Mutations at the interface between a nanobody and a DUF2845 domain-containing protein

The starting design was a 116-residue nanobody, modelled with its three CDR loops against a largely helical surface of a DUF2845 domain-containing protein from Xanthomonadales. All structures and outcomes described here were predicted by computation, not measured.

Target sequence: MIRILPILLLTSLAMTANAQDPAAADTFEREALKALKAAHAAKKSVVIHIGGQTVAGGIKAIGPDSIIISNREHATIIVRRERIDAIEAD

Starting design: QVQLVESGGGLVQPRGSLRLSCAASGFTSDIYRMSWYRQAPGKEREMVSTIYGFRGSTNYSDSVKGRFTISRDNAKNTVYLHMNSLKPEDTAVYYCNAETLSGDPWGQGTQVTVSS

Numbering is sequential along each chain, and residues belong to the binder unless identified as the target's. In CDR1, Ser29 and Asp30 engaged target Lys37, Tyr32 lay against target Glu29 and Arg30, and Arg33 formed a salt bridge with target Asp26. In CDR2, Phe54 sat among target Phe28, Glu29, Ala32, Leu33, Leu36 and Arg81, flanked by Tyr52 and Arg55. Leu101 in CDR3 covered target Leu33, Lys34 and Lys37.

In round 1, Y32W and R55K together greatly enhanced predicted affinity, and the variant became the running best. The larger ring of Trp32 kept the tyrosine's contacts and extended to target Asp26. Lys55 retained the arginine's contacts, added packing against target Glu29 and Glu82, and hydrogen-bonded to the latter's backbone. Nearby, Tyr52 gained a hydrogen bond to target Asp26. Either mutation, or both, could have driven the gain.

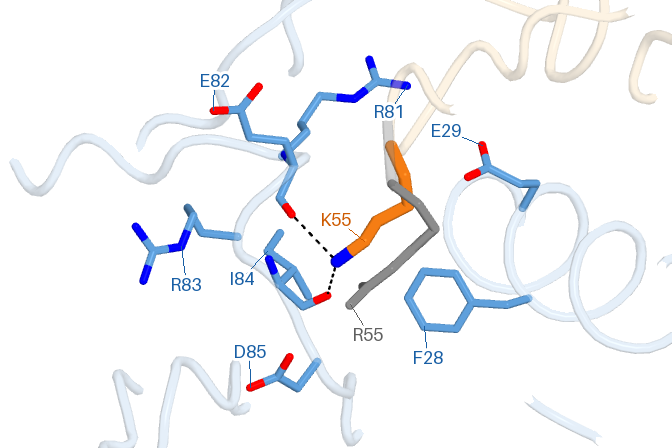
R55K beside target Phe28, Glu29, Glu82 and Ile84, with the old side chain gray, the new one orange and target residues blue. The close-ups each come from a single predicted structure, whose polar contacts are dashed; the description keeps to bonds found in a majority of the models.

With T100S in round 2, the predicted interface was worse than that of the running best. Neither residue at this CDR3 position made a persistent target contact. Lys55 lost some packing but gained a salt bridge to target Asp85, so the contacts offered no clear explanation.

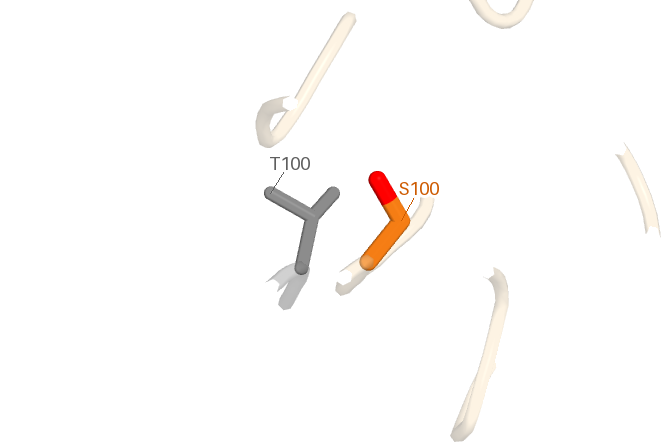
T100S, with no target residue near enough to be drawn.

Round 3 combined R33N, F54L and L101Y and was classed as strongly reducing predicted affinity. The variant could not be placed reliably on the target. It lacked both the charge that had paired with target Asp26 and the central aromatic ring, but no single mutation could be blamed.

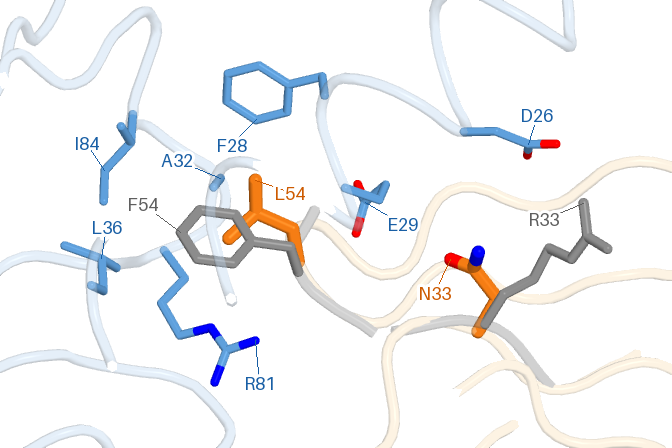
F54L and R33N overlaid on the earlier design's pose, near target Asp26, Phe28, Leu36 and Ile84.

The S29E, R33Q and L101F variant of round 4 was predicted to bind far worse, and its orientation was uncertain. Glutamine could not maintain the salt bridge to target Asp26, and phenylalanine may have fitted poorly where leucine had met target Leu33, Lys34 and Lys37.

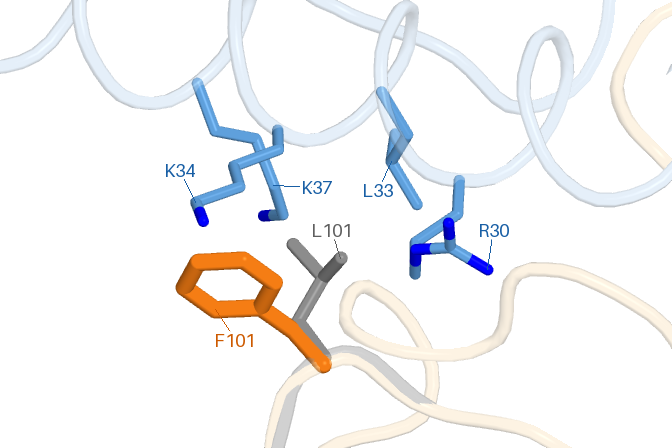
L101F overlaid on the earlier design's pose, near target Arg30, Leu33, Lys34 and Lys37.

When the binder took on I31L, W32Y and Y52V in round 5, the expected result was a large loss of binding. No dependable complex emerged. Ile31 had only grazed target Leu33, so shrinking the two aromatic residues over target Asp26 and Glu29 seemed the likelier cause.

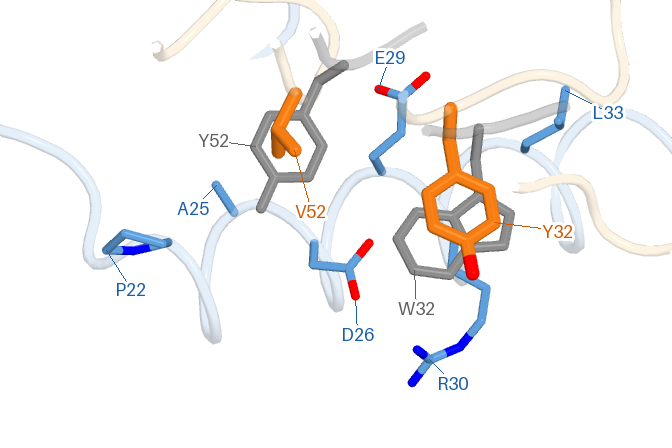
W32Y and Y52V near target Ala25, Asp26, Glu29 and Arg30.

Round 6 evaluated K55I alone, and the computed verdict was strongly detrimental, with no settled binding mode. Lysine had lain against target Phe28 and hydrogen-bonded to the backbone of target Glu82 and Ile84. Isoleucine is shorter and has no side-chain donor, which probably left it unable to serve this polar site.

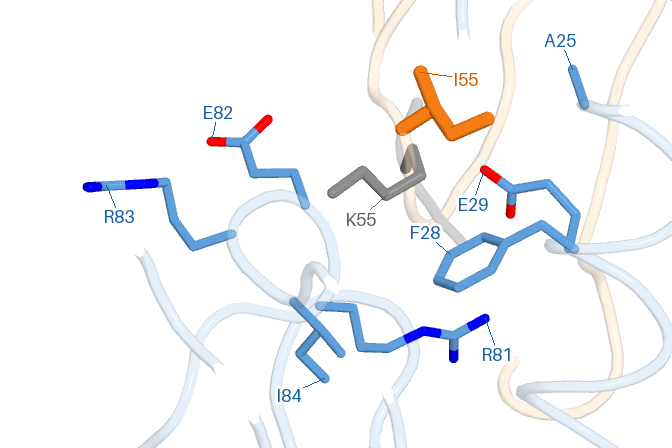
K55I near target Phe28, Glu29, Glu82 and Ile84.

In round 7, the L101V mutation sharply reduced predicted affinity. Valine still touched target Leu33 and Lys34 but fell short of target Lys37, which also lost its hydrogen bond from Ser29. The shorter side chain may have fitted the helix less well, although CDR2 contacts also changed and no single loss clearly accounted for the drop.

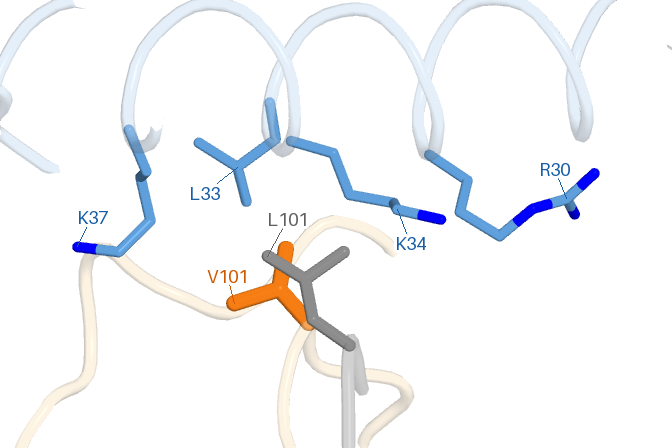
L101V near target Leu33, Lys34 and Lys37.

For S29G, Y52F and G56S in round 8, the modelled interface was far worse than that of the running best, and no reliable placement was found. The mutations removed the hydroxyls of Ser29 and Tyr52, residues that had hydrogen-bonded to target Lys37 and Asp26, respectively. They also replaced a flexible CDR2 glycine bordering target Glu29. These effects could not be separated.

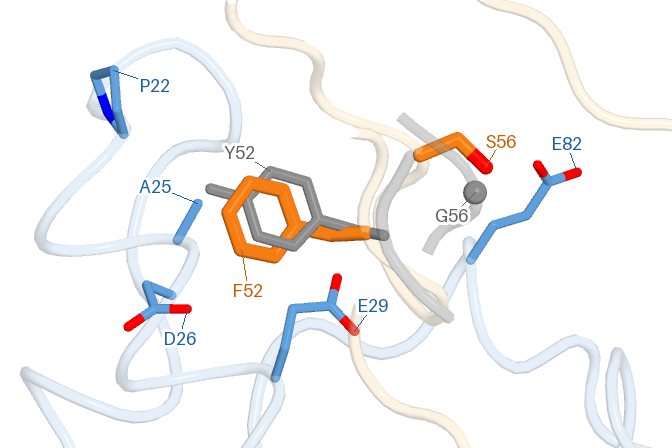
Y52F and G56S near target Ala25, Asp26, Glu29 and Glu82.

Round 9 isolated F54L, which was classed as strongly reducing predicted affinity and gave no trustworthy complex. Leucine is hydrophobic but probably could not replace the broad, flat ring in the pocket lined by target Phe28, Ala32, Leu33, Leu36 and Ile84. This mutation alone could have sufficed for the result of round 3.

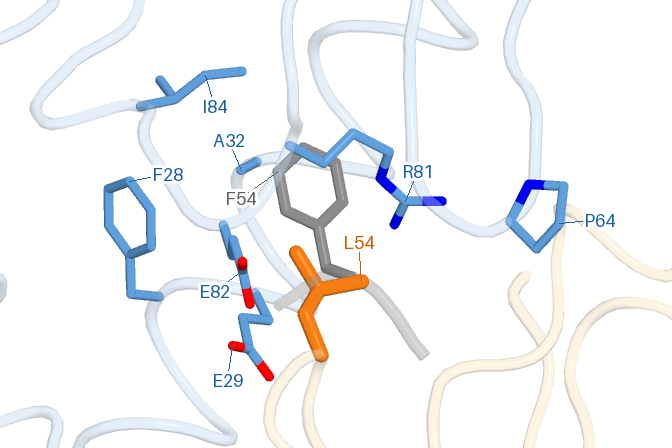
F54L near target Phe28, Ala32, Arg81 and Ile84.

The S29R, E99R and T100S variant of round 10 was predicted to bind better and became the running best. In CDR3, Arg99 formed a salt bridge with target Asp26, where glutamate had made no lasting contact. Arg29 gave up the hydrogen bond to target Lys37 and only brushed target Leu33, while Ser100 remained without a steady partner. Leu101 also lost contact with target Lys37, so that contact was not essential here. Charge reversal near an aspartate was a plausible source of the gain, but E99R was not tested alone.

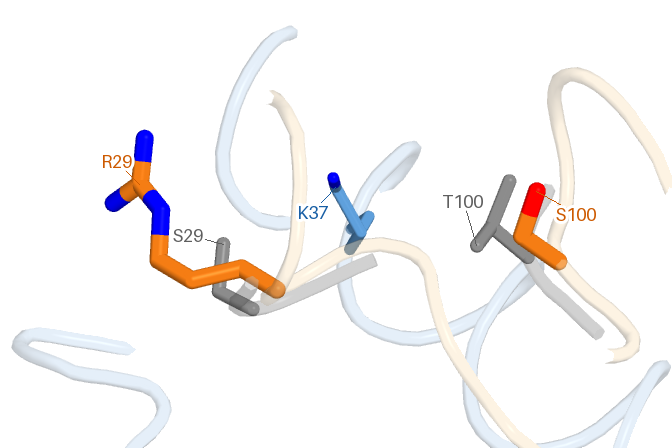
S29R and T100S, shown with target Lys37.

Introducing Y52I in round 11 led to a large predicted loss of binding. Isoleucine stayed against target Ala25 and Glu29 but lost both the packing and the hydrogen bond with target Asp26. Trp32 gained a bond to that aspartate, apparently too little to replace the tyrosine's ring and hydroxyl.

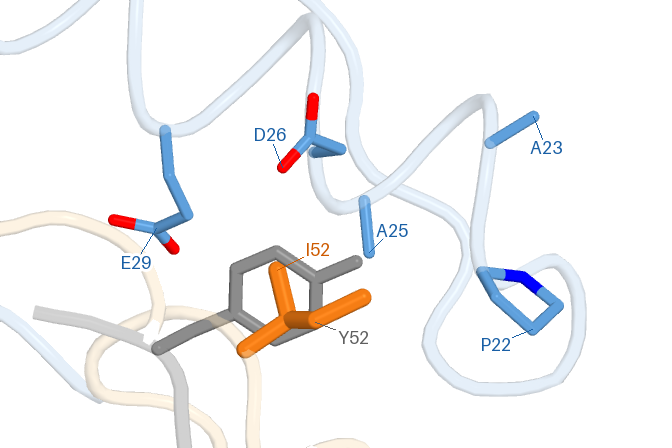
Y52I near target Ala25, Asp26 and Glu29.

Round 12 assessed G53I, which was computed to be detrimental. The backbone hydrogen bond at this CDR2 position switched from target Arg81 to target Glu29. Phe54 lost contact with target Leu33, and framework Arg72 lost a salt bridge to target Asp65. Isoleucine branches next to the backbone and may have strained the loop.

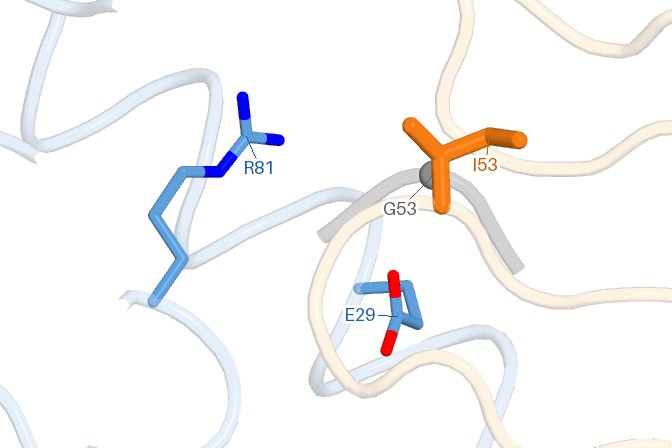
G53I near target Glu29 and Arg81.

In round 13, R29G, Y52F and L101K together greatly reduced predicted affinity and left the binding mode unresolved. Arg29 had made little contact. More likely causes were the missing hydroxyl near target Asp26 and the new positive charge beside target Leu33 and Lys34.

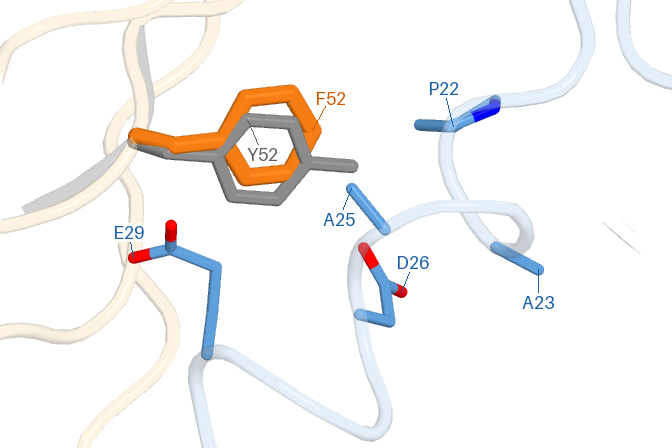
Y52F overlaid on the earlier design's pose, near target Ala25, Asp26 and Glu29.

With G53M in round 14, the predicted interface was better than that of the running best, and the mutation was carried forward. The Met53 backbone kept glycine's hydrogen bond to target Arg81 and added one to target Glu29, although Lys55 no longer packed against that glutamate. The new side chain made no steady contact itself. Unbranched methionine may therefore have supported a loop shape that isoleucine could not.

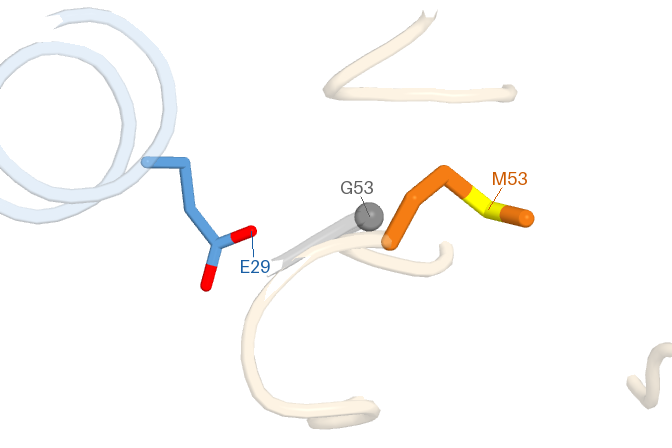
G53M beside target Glu29.

The round 15 mutant, F54R, was classed as strongly reducing predicted affinity. Arginine formed a salt bridge with target Glu29 and hydrogen bonds to the target backbone, but gave up packing against target Ala32, Leu33, Leu36 and Ile84. The binder shifted, and Met53 lost its backbone bonds. The new polar contacts apparently could not compensate for vacating the hydrophobic pocket.

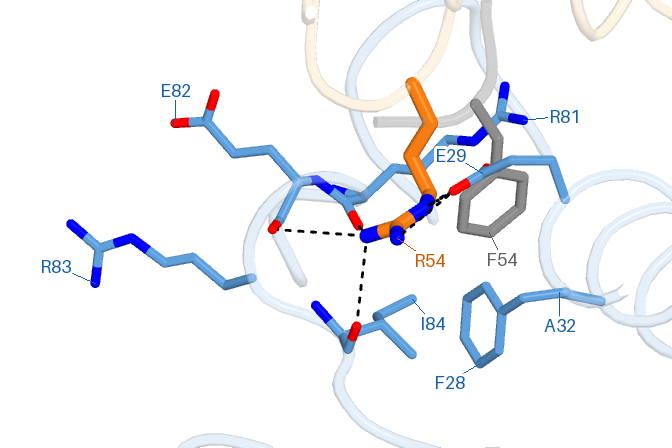
F54R near target Phe28, Glu29, Arg81, Glu82 and Ile84.

The W32L, R33K and Y52F variant of round 16 was predicted to bind far worse. Lys33 preserved the salt bridge with target Asp26. However, Leu32 exchanged contact with that aspartate for target Leu33, and Phe52 kept the tyrosine's packing without its hydrogen bond. Poorer engagement of target Asp26 was a reasonable explanation, though the individual contributions were unknown.

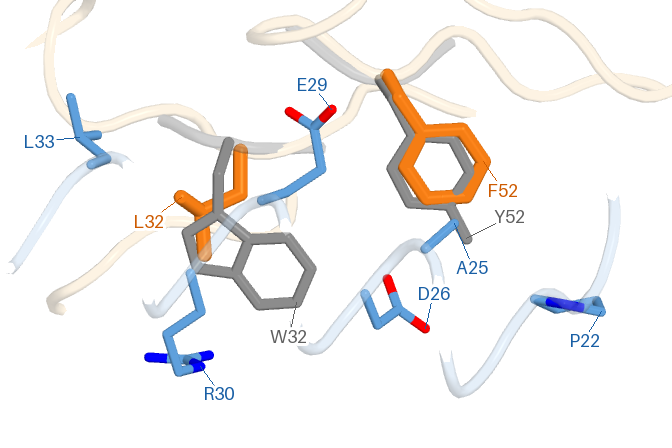
Y52F and W32L near target Asp26, Glu29, Arg30 and Leu33.

When the binder took on W32Y alone in round 17, the expected result was a loss of binding. Tyrosine still rested on target Glu29 and Arg30 but no longer reached target Asp26. This suggested that the larger tryptophan ring was useful in itself and had contributed in round 1.

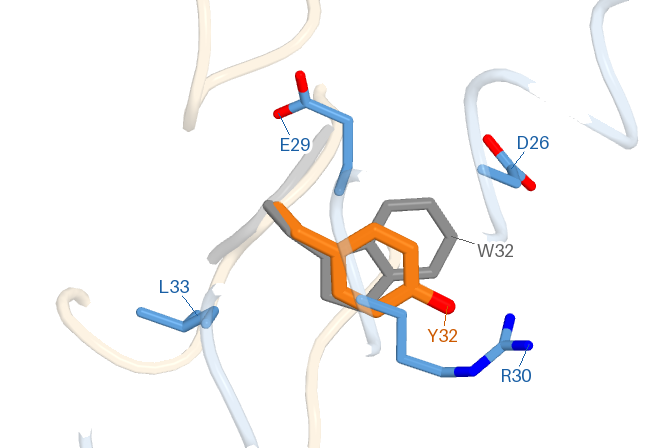
W32Y near target Asp26, Glu29 and Arg30.

The best design overall was that of round 14, which carried S29R, Y32W, G53M, R55K, E99R and T100S. It was predicted to bind far better than the starting design, and its interface was modelled with confidence.

Final design: QVQLVESGGGLVQPRGSLRLSCAASGFTRDIWRMSWYRQAPGKEREMVSTIYMFKGSTNYSDSVKGRFTISRDNAKNTVYLHMNSLKPEDTAVYYCNARSLSGDPWGQGTQVTVSS

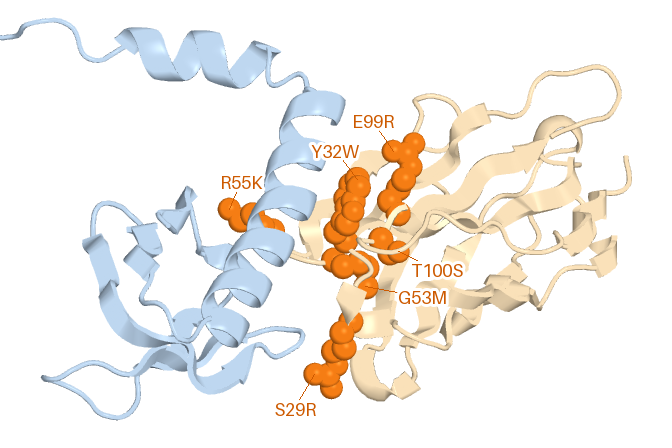
The final complex, with the target pale blue, the binder pale orange and side chains that differ from the start shown as orange spheres.

Against this target, the predictions favored an interface centered on CDR2. Phe54 filled the hydrophobic pocket, Lys55 offered a long hydrogen-bond donor to the backbone of target Glu82 and Ile84, and unbranched Met53 permitted backbone bonds to target Glu29 and Arg81. Around target Asp26, they favored the large ring of Trp32 and the hydroxyl-bearing ring of Tyr52. Positive charge at binder positions 33 and 99 also appeared helpful, though that evidence came only from combined mutations. Leu101 against target Leu33 and Lys34 completed the main contacts, along with the salt bridge from Asp30 to target Lys37, which was never varied. The predictions disfavored leucine or arginine at position 54, smaller side chains at 32, isoleucine at 52, 53 or 55, and valine at 101.